# Side-chain swaps in a nanobody against nitrile hydratase

The starting design is a nanobody with no reliably predicted placement on its target, the alpha subunit of nitrile hydratase from Pseudomonas chlororaphis. Binding was never measured, and every structure and outcome here is a computed prediction.

Target: STSISTTATPSTPGERAWALFQVLKSKELIPEGYVEQLTQLMAHDWSPENGARVVAKAWVDPQFRALLLKDGTAACAQFGYTGPQGEYIVALEDTPGVKNVIVCSLCSCTNWPVLGLPPEWYKGFEFRARLVREGRTVLRELGTELPSDTVIKVWDTSAESRYLVLPQRPEGSEHMSEEQLQQLVTKDVLIGVALPRVG

Starting design: EVQLLESGGGLVQPGGSLRLSCAASGFFIDIYNMSWVRQAPGKGPEWVSGIAGFSDTTYYAASVKGRFTISRDNSKNTLYLQMNSLRAEDTAVYYCARGLLGGPLDPKYPRGQGTLVTVSS

Predicted complex (target, then binder):
């Protein structure tokens, strides 16, 4: 029989190797077993499901929403979502007139504790260039249609700031529990290239 | 395999000090968020203080800020709570927990058996 790993991850081996290097490069000593536990954090604990929980909480709790928009780092810290590439977190609020989208022009600039490691397509040169110049068309190609009067703002991750998108709560979700709302929020929604959809 | 063992509790007079320790095994405390939670007799659990993984950033409940100091020694895999200027209302069983930096205690997070602190004349 074949033993099946209990570890499942959307990131590639190369993505994880790079992230390990970023964390470990400043340490003088690495204890036995440390790399294995760090790999488990990358595979299991740093995940877009974390961002989904934050968004769902913000949708149901106005006080938490206000905190998230004022101090994203503090808001995520209440859930324990801290770590490398998440030292300074800014939530980007979607409104009816504004759609926020995140790009990464540097080498792995997602908000790791909240979004997980960046997917391969996110790092593509052509994707980034096109999003800035023809963002509506790029989003349409990815399946996201926006009203013609919606302004698309593209945010490039800085050396210090990391982002997540706080999308508008979708129509028809008024009856859903916080746990059910979490299911509407995918990595693509958190990056801003998709909208949460009921059903 | 995850264990948290608290120690250092005892009887102390108001205005006194105690230092609590929490020995962790089965995981590295420098990569997880760690906290102290207390439960007074007949009351629900109360989050006291936390320290973030991967940093030295610390957090305190308003009731203890300025009197308590959380710290850790990564080489000993041990979390500490230095408690100064103790008051009767600090009387509680103190627990070390993994995964909290504020908010309600969630039973799914690992915690120890606790250590009793009694502040009384």
């Amino acid at each position: 029989s074949t033993s099946i790993s209990t570890t499942a991850t959307p990131s590639t081996p190369g993505e994880r190797a790079w992230a390990l290097f970023q964390v470990l490069k400043s340490k003088e000593l690495i204890p036995e077993g440390y790399v294995e536990q760090l790999t488990q954090l990358m595979a299991h604990d740093w995940s877009p499901e974390n961002g989904a929980r934050v968004v769902a909480k913000a949708w149901v709790d106005p006080q938490f929403r206000a905190l998230l928009l004022k101090d994203g780092t503090a808001a995520c810290a209440q859930f324990g979502y801290t770590g490398p590439q998440g030292e300074y977190i800014v939530a980007l609020e979607d409104t009816p007139g504004v759609k926020n989208v995140i790009v990464c022009s540097l080498c792995s600039c997602t908000n790791w504790p909240v979004l997980g490691l960046p997917p391969e397509w996110y790092k593509g040169f052509e994707f980034r260039a096109r999003l800035v110049r023809e963002g509506r068309t790029v989003l349409r190609e990815l399946g996201t249609e926006l009203p013609s009067d919606t302004v698309i703002k593209v945010w490039d991750t800085s050396a210090e700031s990391r982002y997540l998108v706080l999308p508008q709560r979708p129509e028809g979700s008024e009856h859903m529990s916080e746990e059910q709302l979490q299911q509407l929020v995918t990595k693509d929604v958190l990056i801003g290239v998709a909208l949460p959809r009921v059903g | 395999e995850v264990q948290l063992l608290e120690s250092g509790g005892g009887l102390v007079q108001p205005g006194g000090s105690l230092r609590l320790s929490c020995a962790a095994s089965g995981f590295f405390i420098d990569i997880y968020n760690m906290s102290w939670v207390r439960q007074a007799p007949g009351k629900g659990p109360e989050w006291v203080s936390g320290i973030a993984g991967f940093s030295d950033t610390t957090y305190y409940a308003a009731s203890v800020k300025g009197r308590f100091t959380i710290s850790r020694d990564n080489s000993k895999n041990t979390l500490y709570l230095q408690m100064n200027s103790l008051r009767a209302e600090d009387t509680a069983v103190y627990y070390c927990a993994r995964g909290l930096l504020g908010g309600p205690l969630d039973p799914k997070y690992p915690r120890g058996q606790g250590t009793l602190v009694t502040v009384s004349s």

Numbering runs sequentially along each chain, not by an antibody scheme. Swaps are always in the binder, and each variant is compared with the template, the best design so far.

## L100G

With L100G, in CDR3, predicted affinity rises sharply. The nanobody now takes a defined position, with a backbone-to-backbone hydrogen bond between G100 and target F79. Glycine's small size and flexibility probably let the main chains meet. This variant becomes the template.

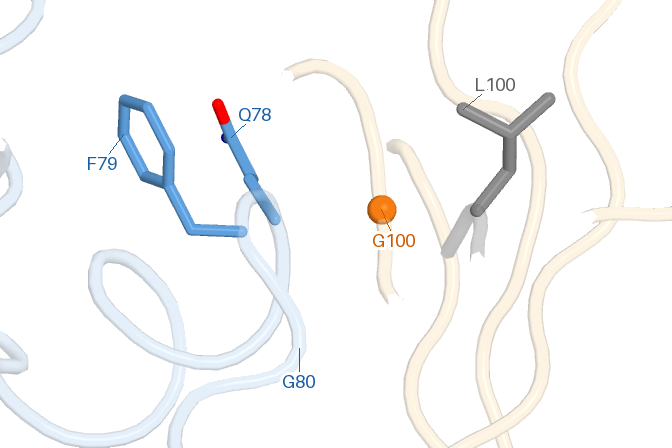
L100G beside target Q78, F79 and G80, with the old side chain gray, the new orange and target residues blue. These views use one predicted model apiece and draw its polar contacts as dashes; the text follows the consensus of the predictions, so the two can differ.

## I31L + N33S

The CDR1 pair I31L + N33S leaves predicted affinity about level. I31 lies against target helix residues Y34, Q37, L38 and L41, and leucine misses the last. Serine keeps asparagine's hydrogen bonds to target G80 and the T82 side chain, but drops the one to T82's backbone. New CDR2 contacts with target T82 may compensate.

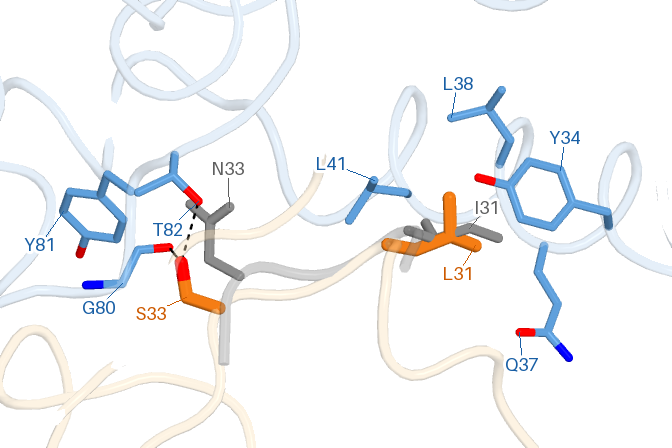
I31L + N33S with target Y34, L41, G80 and T82.

## S55T

S55T, in CDR2, makes little difference in silico. Serine only grazes target E87, whereas threonine, with its extra methyl group, rests against it. The template stays.

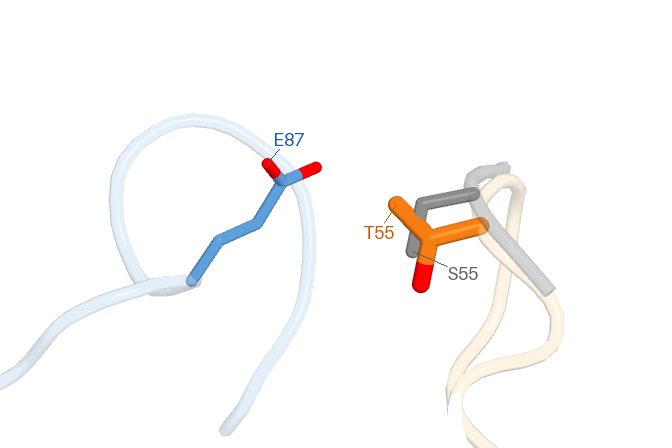
S55T beside target E87.

## I31L + S55T

Combining I31L + S55T also leaves the modelled interface no better or worse. As before, threonine meets target E87 and leucine loses target L41.

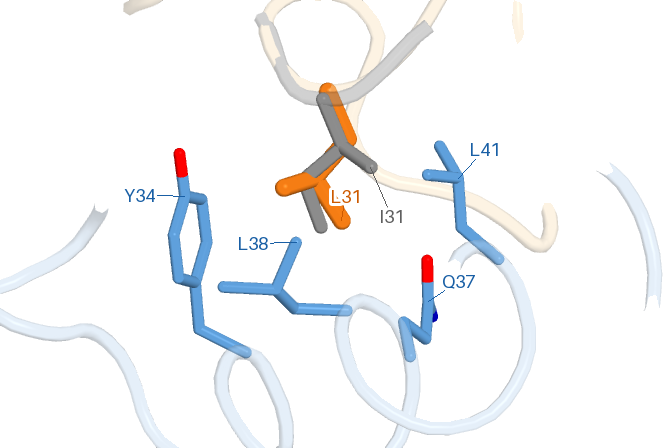
I31L beside target Y34, Q37, L38 and L41.

## F27H + K108V

The F27H + K108V variant is predicted to bind more weakly. Position 27, in CDR1, only brushes target Q37 with either ring. In CDR3, valine removes K108's salt bridge to target E49. That is a plausible cause, though neither swap is tested alone.

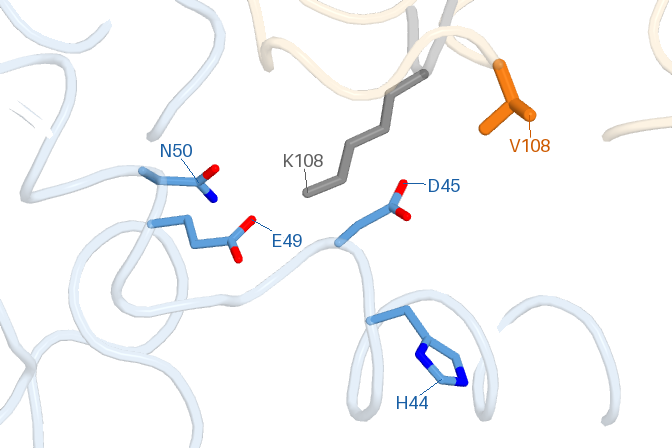
K108V near target D45, E49 and N50.

## G100L + Y109D

Under G100L + Y109D, the modelled interface deteriorates badly. Restoring leucine removes the backbone bond to target F79, aspartate loses Y109's hydrogen bond to target N50, and the nanobody shifts. Both CDR3 swaps may contribute.

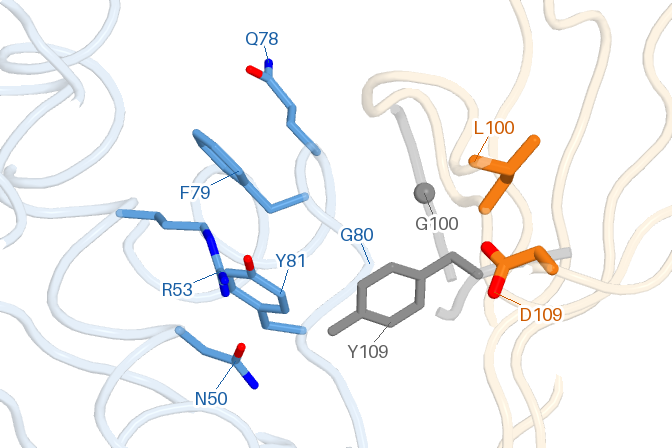
G100L + Y109D with target N50, R53 and F79.

## Y109G

Y109G alone is expected to reduce affinity. Glycine cannot replace tyrosine's hydrogen bond to target N50 and finds no lasting contact. Binder P104 and L105 pick up target E179, apparently without making good the loss.

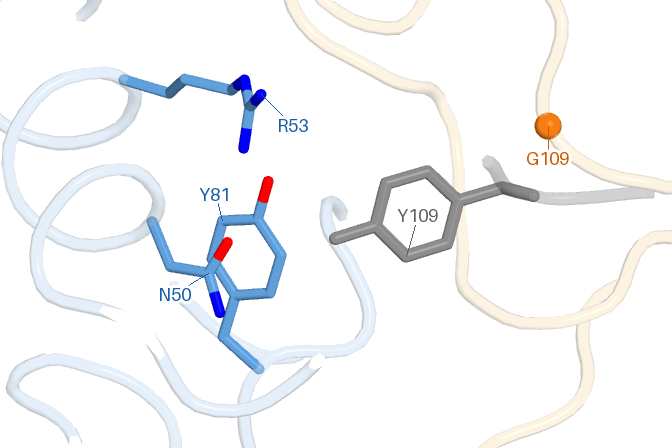
Y109G near target N50, R53 and Y81.

## I31L + Y109D

I31L + Y109D underperforms in silico. Leucine keeps isoleucine's helix contacts this time, but the bond from position 109 to target N50 disappears and the binder moves. The previous variant makes losing tyrosine the likelier cause.

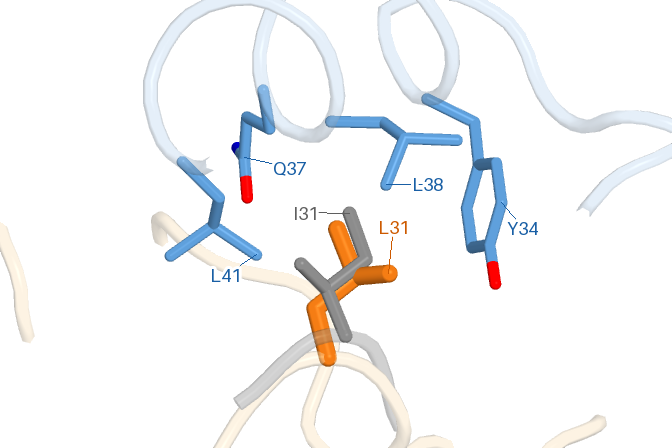
I31L with target Y34, Q37, L38 and L41.

## I31L + G99I

Predicted affinity falls steeply with I31L + G99I. The nanobody no longer has a dependable placement, so its contacts cannot be read. In the template, CDR3's G99 skims target F79 and G80. A branched side chain might crowd that spot or distort the loop, though G99I is not isolated here.

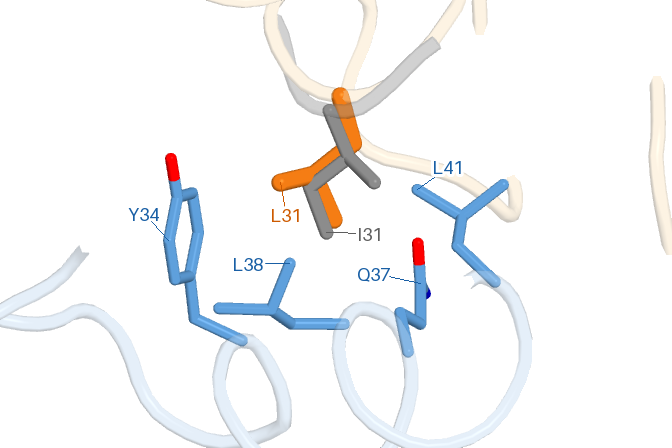
I31L and target Y34, Q37, L38 and L41.

## F54L + S55T

The modelled interface improves with F54L + S55T, in CDR2. Leucine keeps phenylalanine's contacts with target V23, L38 and P84, while trading target L41 for W46. Threonine now lies against target G83, P84 and E87, and hydrogen-bonds to that glutamate.

Since S55T alone was neutral, the gain seems to need F54L, by itself or in partnership. Perhaps the smaller leucine fits this hydrophobic patch better and brings its neighbour within bonding reach. Both swaps enter the template.

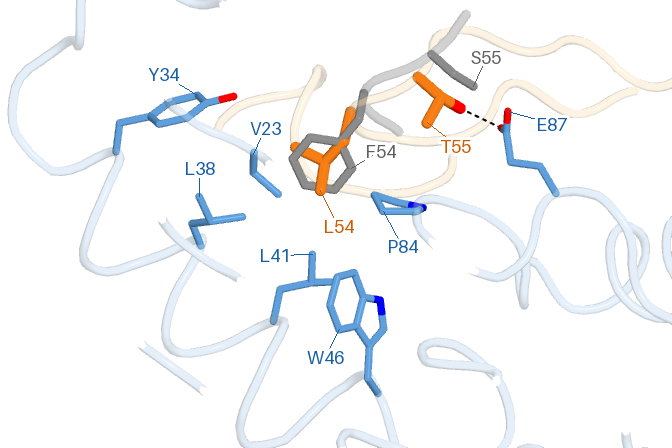
F54L + S55T among target V23, L38, W46, P84 and E87.

## N33S + G99P

N33S + G99P roughly matches the new template in silico. Serine preserves asparagine's hydrogen bonds to target G80 and T82, and proline presses on G80, which glycine hardly reached. The backbone of binder L101 exchanges its bond to target Q78 for bonds to target R53 and Y81. The pair is not adopted.

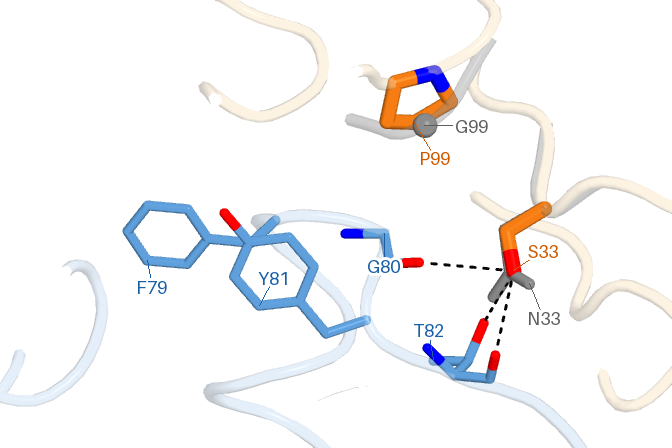
N33S + G99P beside target F79, G80, Y81 and T82.

## G99P

By itself, G99P is expected to reduce affinity greatly. Proline again meets target G80 and binder L101 switches partners, but N33 stops packing against target G80, and L54 loses target L38. Only position 33 differs from the previous variant, suggesting that the shorter serine accommodates proline where asparagine cannot.

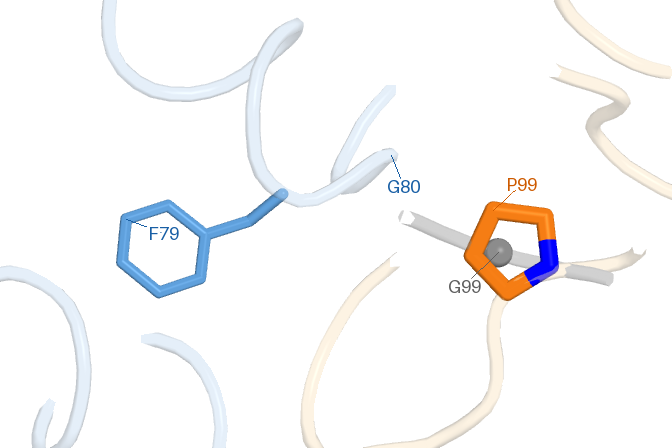
G99P beside target F79 and G80.

## I31L + T55A

Predicted affinity falls with I31L + T55A. Alanine has no hydroxyl to bond with target E87, and it also gives up target G83 and P84. Leucine again misses target L41, so either swap could be responsible.

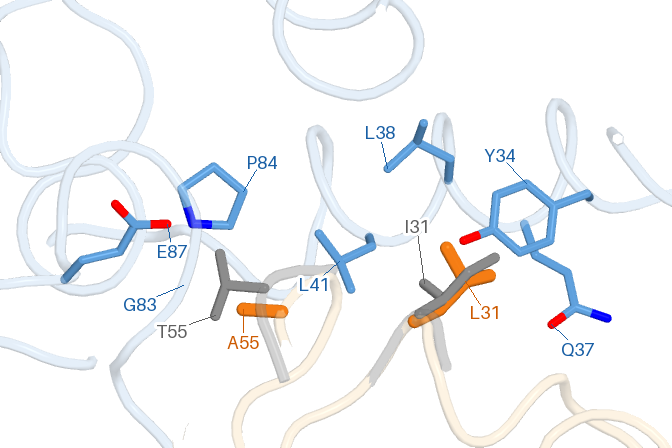
I31L + T55A with target L38, L41, P84 and E87.

## N33S + Y109N

The N33S + Y109N variant is predicted to bind slightly more tightly. Serine retains the bonds to target G80 and T82. Y109, which in this template hydrogen-bonds to target R53 and Y81, gives way to an asparagine with no persistent contact.

The backbone of binder L101 takes over both partners, releasing target Q78, and binder A52 settles against target T82. This may explain why tyrosine is dispensable here, though neither swap can be credited alone. Both are carried forward.

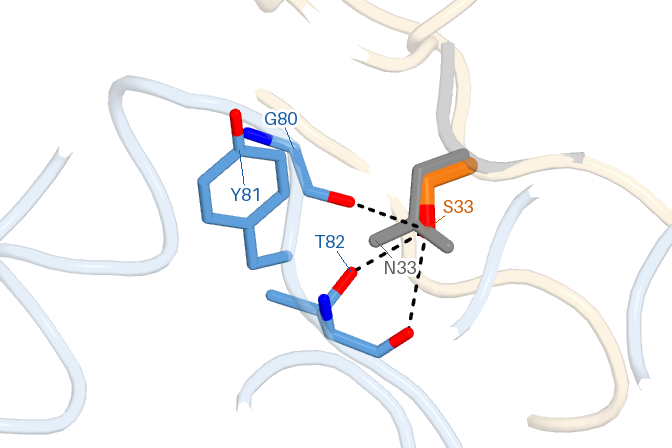
N33S beside target G80, Y81 and T82.

## I31L

On this template, I31L alone underperforms in silico. Leucine loses target L41, while binder W47, L54 and P104 lose target A77, L38 and Q78, respectively. Isoleucine branches nearer the backbone and may fit the helix better, although the earlier neutral pairs suggest that this depends on context.

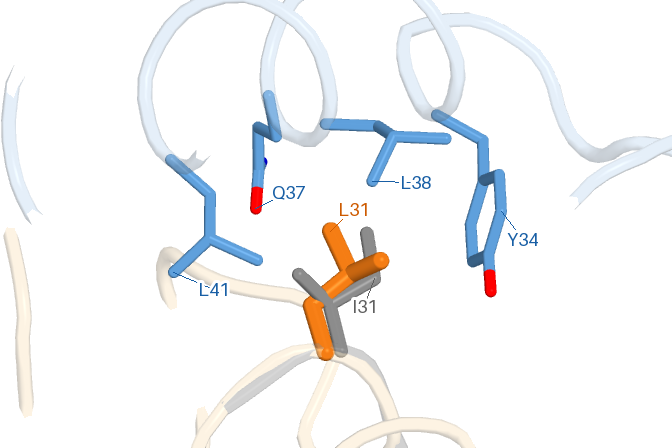
I31L against target Y34, Q37, L38 and L41.

## The final design: N33S + F54L + S55T + L100G + Y109N

The best design overall carries these five swaps. It far outperforms the start in silico, and its interface is predicted with confidence.

Final design: EVQLLESGGGLVQPGGSLRLSCAASGFFIDIYSMSWVRQAPGKGPEWVSGIAGLTDTTYYAASVKGRFTISRDNSKNTLYLQMNSLRAEDTAVYYCARGGLGGPLDPKNPRGQGTLVTVSS

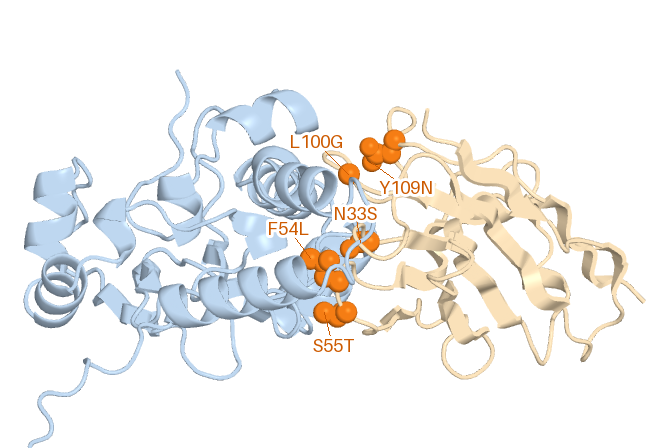
The final complex, with the target pale blue, the binder pale orange and side chains that differ from the start as orange spheres.

## What this target wants

Along the target helix from Y34 to L41, the predictions favor hydrophobic binder side chains: F28, I31 and Y32 in CDR1, and L54 in CDR2, which also reaches target W46 and P84.

The target loop from G80 to E87 suits small hydrogen-bonding residues, with binder S33 engaging G80 and T82, and binder T55 and T57 engaging E87. Framework W47 and Y59 add aromatic packing around target A77.

In CDR3, the predictions favor glycine over leucine at 100, with the L101 backbone bonding to target R53 and Y81, and P104 covering target Q78 and F79. Glycine is also the safest choice at 99.

The predictions discourage proline at 99 alongside N33, and leucine at 31 in the final setting. On the evidence of paired swaps only, they also disfavor isoleucine at 99, alanine at 55 and valine at 108. Replacing Y109 looks risky unless other contacts compensate.